User: The target is a HigA family addiction module antidote protein from Sutterellaceae, possibly one domain of it: MKVKPIPEKTALPPGSMIGEMLAMQQISLSRFASALEMTETDAESLLAGSLPLTDAIAKKLETLLDLPAHFWLGLEASYRSDLKK

The starting binder is a nanobody: QVQLVETGGGLVQPGGSLRLSCAASGFIFKVYLSGWARQVPGKGLEWVSYILDDGTIYYQDSVKGRFTISRDNAKSTVYLQMNSLKPEDTAVYYCATVARLRGSGRVHLSWGQGTQVTVSS

The predicted pose of the binder on its target:
């Protein structure tokens, strides 16, 4: 699965990286959404940066992708900070 | 753009050792993750080991005690020392970096080209 293209000077959401990891690990959108206990529509919104990456989501990503929750939360904070520029 | 170059793969007998190196180049402001993932043919990529910017180190359970990750920030290089290799360690090993680039300020995940590790009698 590929994340939606974003202009070069626009901040990239953590979902861009999540999408890349899903593709490399051969995890479908359906399995991803199920693991995060959300709809596929909400999962797509998370990947696009429209849905906030919450602590609850970060913990589920840790289980699914083997990167700790604080890593994901750090990326979300960086993304939200970049948006305010 | 970050470019990653892996070296050190090859064919080795069970019980042998290999040392993988991954040199990063490009306009990097900050590194959030440096590490290694591997892919067995027909399967998805799995993390082997990584180091985060806060010093957190991860090892997959199957490699703990046998593999050691280290990095040399001055050379922008991450290493994976693989000891006591087993046939099940056979895979393509990819280095990975999550970094903020200079100029654009974007955080980006980059992968190397992969290096084959084969453990066989």
């Amino acid at each position: 699965m590929k994340v939606k293209p974003i202009p070069e000077k626009t901040a990239l959401p953590p979902g861009s990286m999540i999408g890349e990891m899903l593709a490399m690990q051969q995890i479908s959108l359906s399995r991803f959404a199920s693991a995060l206990e959300m709809t596929e529509t909400d999962a797509e919104s998370l990947l696009a940066g429209s849905l906030p990456l919450t602590d609850a989501i970060a913990k589920k990503l840790e289980t699914l992708l083997d990167l700790p929750a604080h890593f994901w939360l750090g990326l979300e904070a960086s993304y939200r900070s970049d948006l305010k520029k | 753009q970050v470019q990653l170059v892996e070296t050190g793969g090859g064919l080795v007998q069970p019980g042998g050792s290999l040392r993988l190196s991954c040199a990063a180049s490009g306009f990097i402001f900050k590194v959030y993750l440096s590490g290694w993932a591997r892919q067995v043919p027909g399967k998805g990529l799995e993390w082997v080991s990584y180091i985060l910017d806060d010093g957190t180190i991860y090892y997959q359970d199957s490699v703990k005690g046998r593999f050691t990750i280290s990095r040399d920030n001055a050379k922008s290089t991450v290493y994976l020392q693989m000891n006591s290799l087993k046939p099940e360690d056979t895979a393509v090993y990819y280095c990975a970096t999550v970094a903020r680039l200079r100029g654009s300020g974007r955080v980006h995940l980059s992968w190397g080209q992969g290096t084959q590790v084969t453990v066989s009698s």

Where do they meet?

Model: The binder's CDR2, CDR3, CDR1 residue L33 and framework residues L45 and W47 cover a largely hydrophobic target surface including M17, M21, M24, L67, P68 and F71. Around it lie the target's polar D66, H70, S78 and D82. Numbering is sequential along each chain, with no antibody scheme. All structures and outcomes here are computed, and none is confirmed by experiment.

User: Taking that binder as the baseline, is L33G with Y58G and S104N a gain or a loss for binding?

Model: A predicted loss, with no reliable placement on the target. In the baseline, L33 rests against target F71, while Y58 and S104 graze target D66 and E8. Glycine removes two side chains and may loosen the backbone, but the three effects can't be separated.

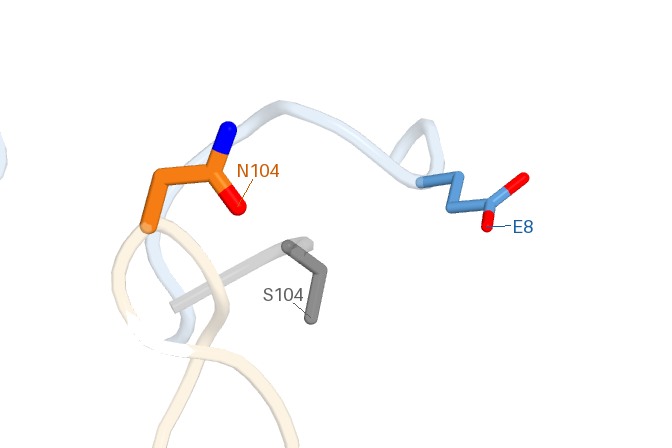
S104N near target E8, overlaid on the baseline pose, with the old side chain gray, the new one orange and target residues blue. Here and below, any dashes link polar atoms that lie close in one sampled model; the text follows the consensus of the predictions, so the two can differ.

User: Tighter or looser after L52V and D54I in CDR2?

Model: Much looser, by prediction, and the binding mode becomes uncertain. L52 lies against target P68 and F71, and D54 hydrogen-bonds to target H70. Valine has less reach and isoleucine's side chain can't hydrogen-bond, so either could be responsible.

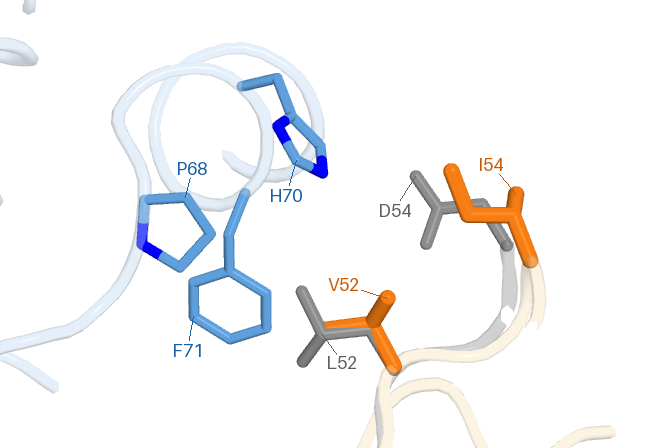
L52V and D54I overlaid on the baseline pose, beside target P68, H70 and F71.

User: Does R100S in CDR3 do anything to binding?

Model: Yes, it is predicted to weaken it. R100 hydrogen-bonds to target S78 and forms a salt bridge with target D82. Serine makes no lasting contact, presumably because it lacks both the length and the charge.

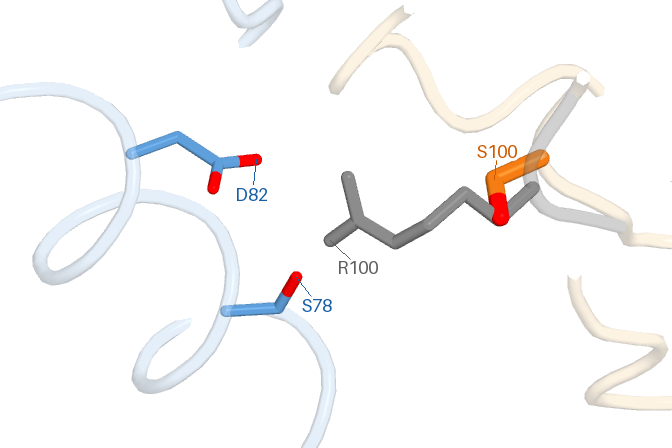
R100S with target S78 and D82.

User: Would you keep Y32F in CDR1 or drop it?

Model: Drop it; modelled binding suffers. Y32 brushes target F71 and S78, whereas phenylalanine settles against target L75, and binder L109 loses touch with target M21. The hydroxyl has no evident bonding partner, so the contacts don't fully explain the loss.

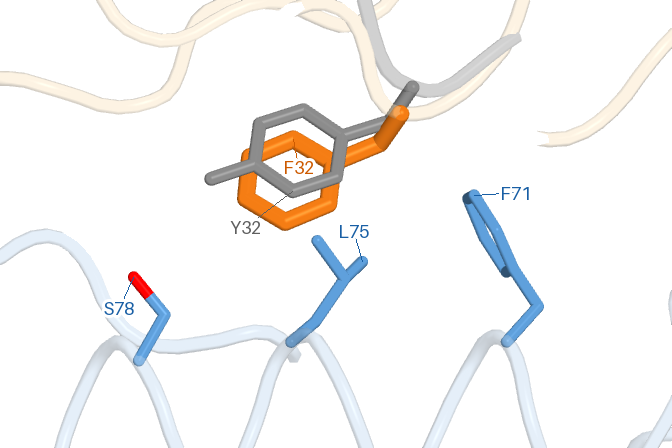
Y32F with target F71, L75 and S78.

User: Is Y58E a gain or a loss?

Model: A loss, as computed. Y58 in CDR2 only skims target D66, and glutamate holds no contact, although binder L33 now reaches target L67. Placing a negative charge near an aspartate probably causes repulsion.

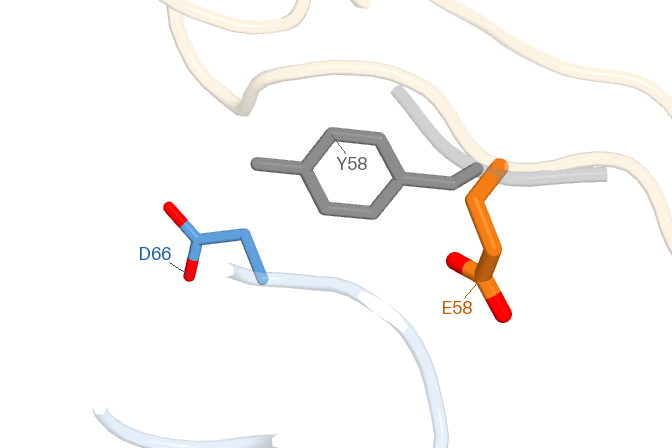
Y58E with target D66.

User: Tighter or looser with Y50L and V98I?

Model: Far looser in the prediction, which finds no dependable docking. Y50 in CDR2 hydrogen-bonds to the backbone of target D66 and covers target L67 and P68, while V98 in CDR3 fits against target M17 and F71. Leucine gives up that bond and isoleucine might crowd its site, but this pair can't show which matters.

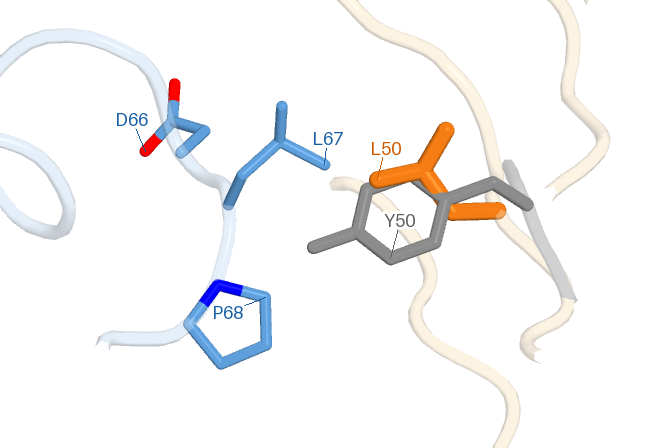
Y50L overlaid on the baseline pose, beside target D66, L67 and P68.

User: Do Y58R and H108Y together affect binding?

Model: Yes, they strengthen predicted binding, and this variant becomes the baseline. R58 turns a glancing contact with target D66 into a salt bridge. In CDR3, Y108 leans on target L12, where histidine had no regular partner, although binder L109 loses target E20. Charge pairing fits the Y58E result, but the added hydrophobic contact may contribute too.

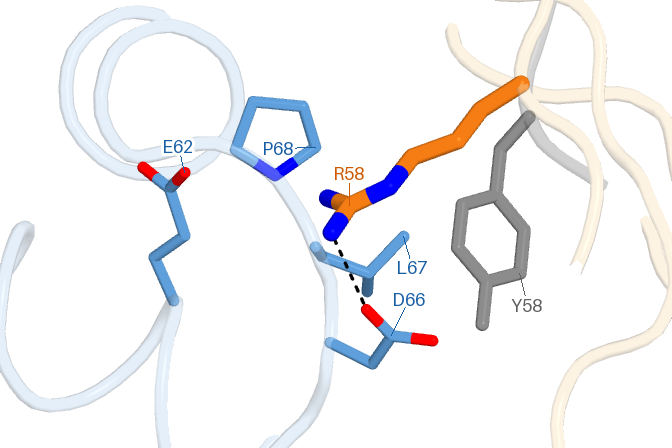
Y58R with target E62, D66, L67 and P68.

User: Keep or drop L33I, T56S and R58L?

Model: Drop them; expected binding falls sharply and the complex becomes uncertain. Leucine can't form R58's salt bridge with target D66, and isoleucine changes the shape that L33 presents to target F71. T56 only grazes target H70, though its mutation can't be cleared either.

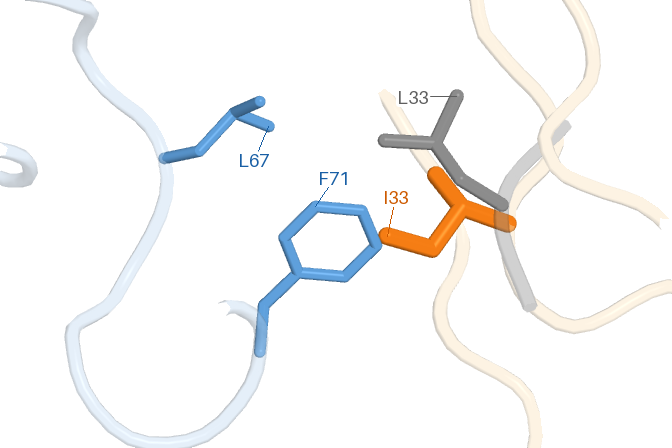
L33I overlaid on the baseline pose, beside target L67 and F71.

User: Are G105I, R106K and Y108F in CDR3 a gain or a loss?

Model: A large predicted loss, without a trustworthy pose. R106 hydrogen-bonds to the target backbone at P7, E8 and T10, and both it and Y108 touch target L12. G105 sits lightly against target D82, where isoleucine might crowd the site or strain the loop. The two conservative swaps could also matter.

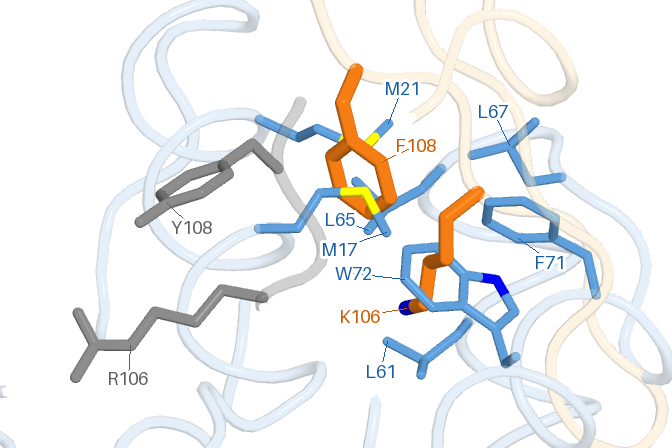
R106K and Y108F overlaid on the baseline pose, with target residues including M17, M21, L67 and F71.

User: Tighter or looser after R106P alone?

Model: Tighter, the prediction says, so it joins the baseline. Proline gives up arginine's hydrogen bonds to the target backbone but stays against target L12, and binder L109 regains target E20. Those bonds appear dispensable, and proline may help by holding CDR3 in a suitable shape.

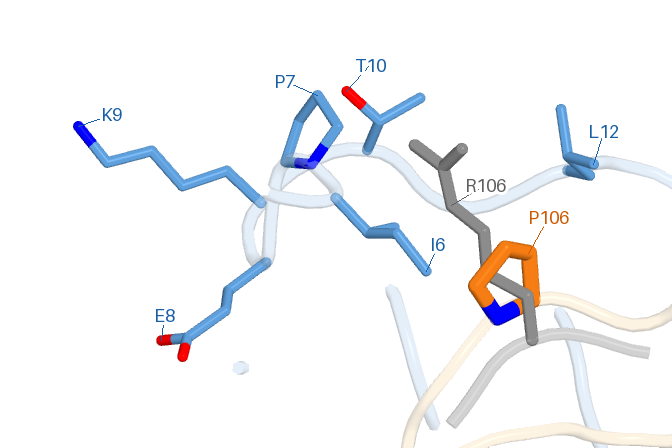
R106P with target I6 through T10 and L12.

User: Does Y50L by itself do anything?

Model: Yes, it greatly weakens modelled binding, and the binder shifts. Leucine retains target L67 but loses target P68 and the hydrogen bond to the target's D66 backbone, which binder R58 now bonds instead. Binder W47 loses its bond to target L65, and binder L33 and V98 let go of target L67 and M17. Tyrosine's ring and hydroxyl seem to position the wider interface.

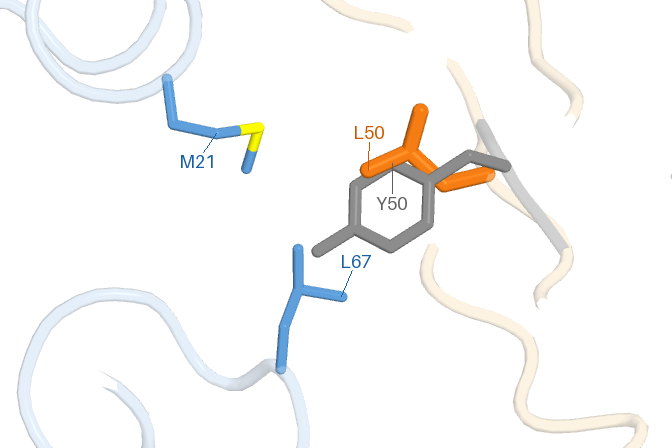
Y50L with target M21 and L67, the old binder overlaid on the new pose.

User: Would you keep Y50H, D54Y and L109V?

Model: No; computed binding suffers badly, and no convincing complex emerges. Histidine probably can't reach the target's D66 backbone as Y50 does, tyrosine puts bulk where D54 bonds to target H70, and valine shortens the side chain meeting target M17 and E20. Any of these could contribute.

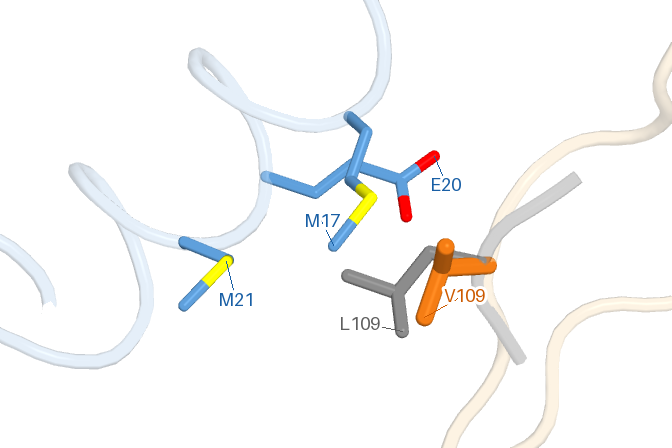
L109V overlaid on the baseline pose, beside target M17, E20 and M21.

User: Gain or loss for L52M, D54E and S104A?

Model: A heavy loss is predicted. M52 retains target P68 and F71 and adds H70, E54 still bonds to target H70, and A104 newly brushes target E8. Yet the binder moves, and its L33 loses target L67. The local contacts don't explain the size of the drop, though the longer CDR2 side chains may displace the binder.

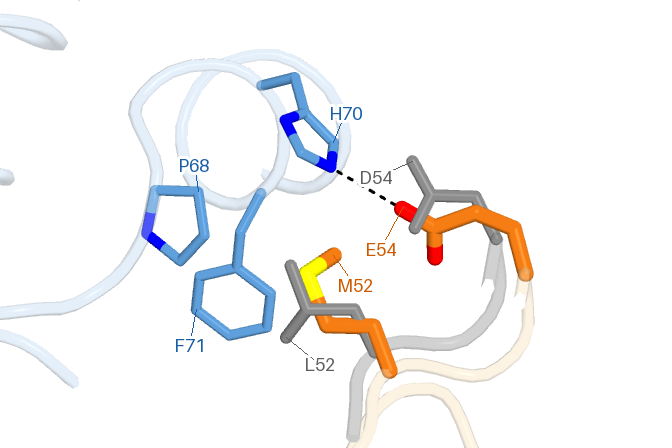
L52M and D54E with target P68, H70 and F71.

User: Tighter or looser with T56R, R58K and R100P?

Model: Much looser, as modelled, with the placement left in doubt. Proline can't make R100's links to target S78 and D82. Lysine keeps R58's charge but may meet target D66 differently, and arginine adds bulk and charge where T56 skims target H70. The blame can't be divided.

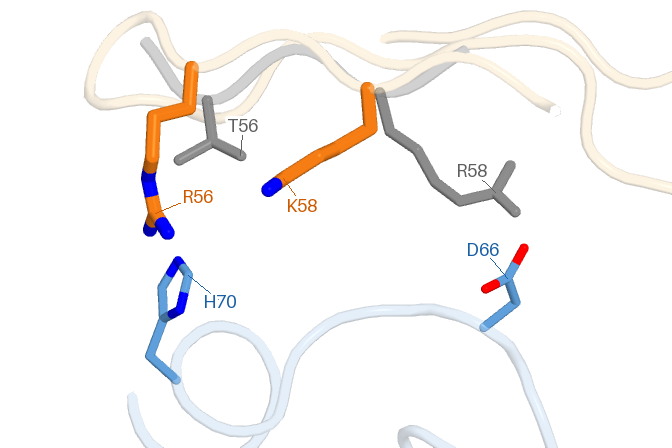
T56R and R58K overlaid on the baseline pose, beside target D66 and H70.

User: Does L33Q affect binding?

Model: Yes, it weakens predicted binding severely, leaving no credible pose. In this baseline, L33 nestles against target L67 and F71. A polar amide probably pays to shed water there and finds no hydrogen-bond partner in return.

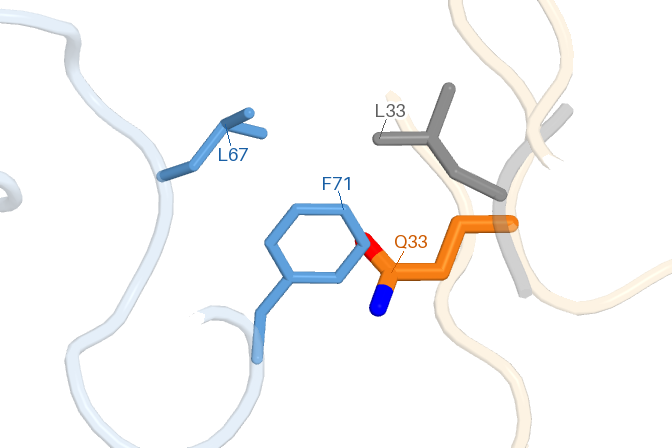
L33Q overlaid on the baseline pose, beside target L67 and F71.

User: Keep or drop R58K, R100P and Y108V?

Model: Drop them; expected binding is far worse and the arrangement unreliable. The arginines that pair with target D66 and D82 are both replaced again, and valine removes the ring lying on target L12. R100P is a suspect given R100S, but it isn't tested alone.

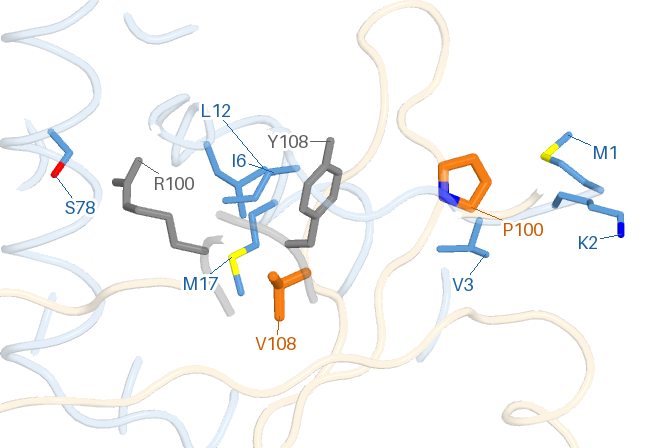
Y108V and R100P with target residues including I6, L12, M17 and S78.

User: Are P106I and L109F a gain or a loss?

Model: Seemingly neither; the prediction is a wash, so the baseline stands. I106 retains target L12 and adds T10, F109 retains target M17 and E20 and adds M21, and binder W47 picks up contact with target D66. These positions seem to accept other hydrophobic shapes, unless the two effects cancel.

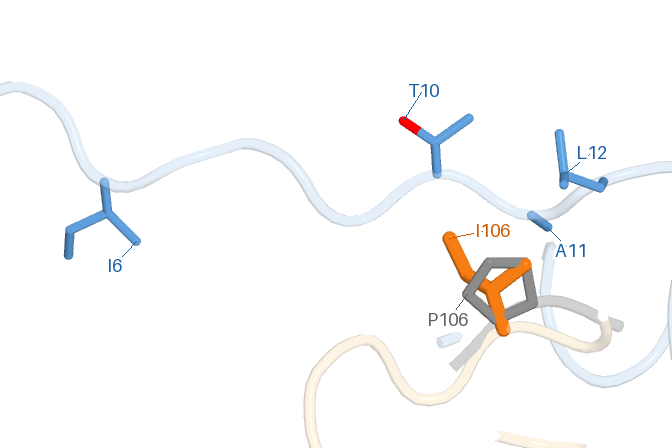
P106I with target I6, T10, A11 and L12.

User: Tighter or looser after L101Y, L109M and S110E?

Model: Tighter, by prediction, and all three carry forward. M109 keeps leucine's contacts with target M17 and E20, and its backbone hydrogen-bonds to target K4. E110 just reaches target K4, where serine had no partner, and position 101 stays clear of the target. Binder P106 gains target A11, while binder L33 loses target L67. Engaging the target's N-terminal stretch may help, but no single mutation can be credited.

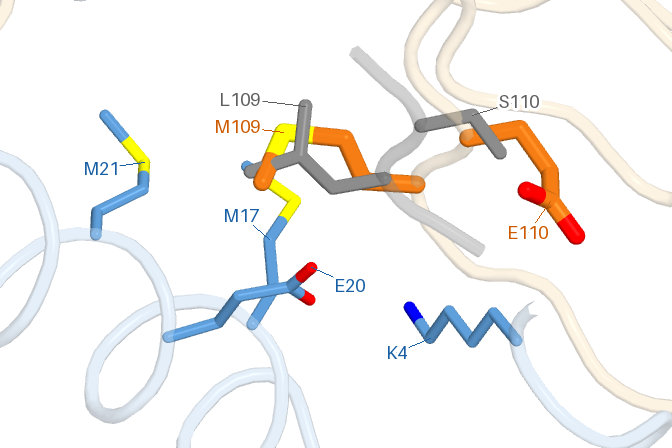
L109M and S110E with target K4, M17, E20 and M21.

User: Which design is best overall?

Model: That variant, which carries Y58R, L101Y, R106P, H108Y, L109M and S110E. It has a confidently modelled interface and is predicted to bind far better than the start: QVQLVETGGGLVQPGGSLRLSCAASGFIFKVYLSGWARQVPGKGLEWVSYILDDGTIRYQDSVKGRFTISRDNAKSTVYLQMNSLKPEDTAVYYCATVARYRGSGPVYMEWGQGTQVTVSS

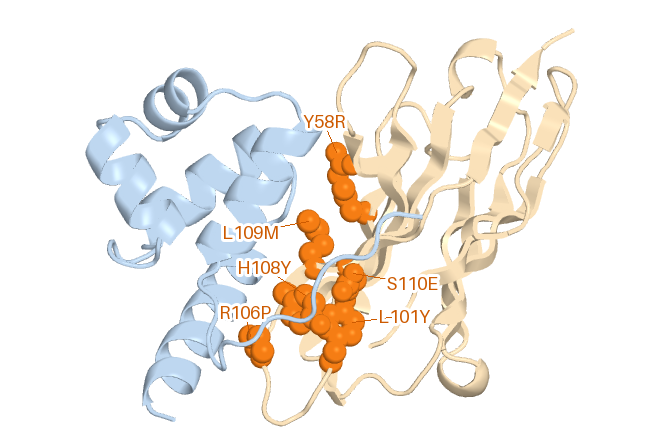
The final complex, with the target pale blue, the binder pale orange and side chains that differ from the start as orange spheres.

User: What does this target want from a binder?

Model: The predictions favor a hydrophobic center, with binder L33, L52 and V98 around target F71, and binder L45, W47 and W111 covering target M21 and M24 between them. Single mutations give the clearest support to leucine at 33, tyrosine at 50 for the target's D66 backbone, and arginine at 100 for target S78 and D82. Tyrosine also beats phenylalanine at 32.

On less direct evidence, they favor arginine at binder 58 opposite target D66, aspartate at 54 for target H70, and tyrosine at 108, which ends up against target P7. Proline at binder 106 suits the target's P7 to L12 loop, and 109 takes a sizeable hydrophobic side chain against target M17 and E20.

They argue against a polar residue at binder 33, an acid at 58, and losing the tyrosine at 50 or the arginine at 100. Resizing 52 and 54 together also fares poorly, even when their contacts survive.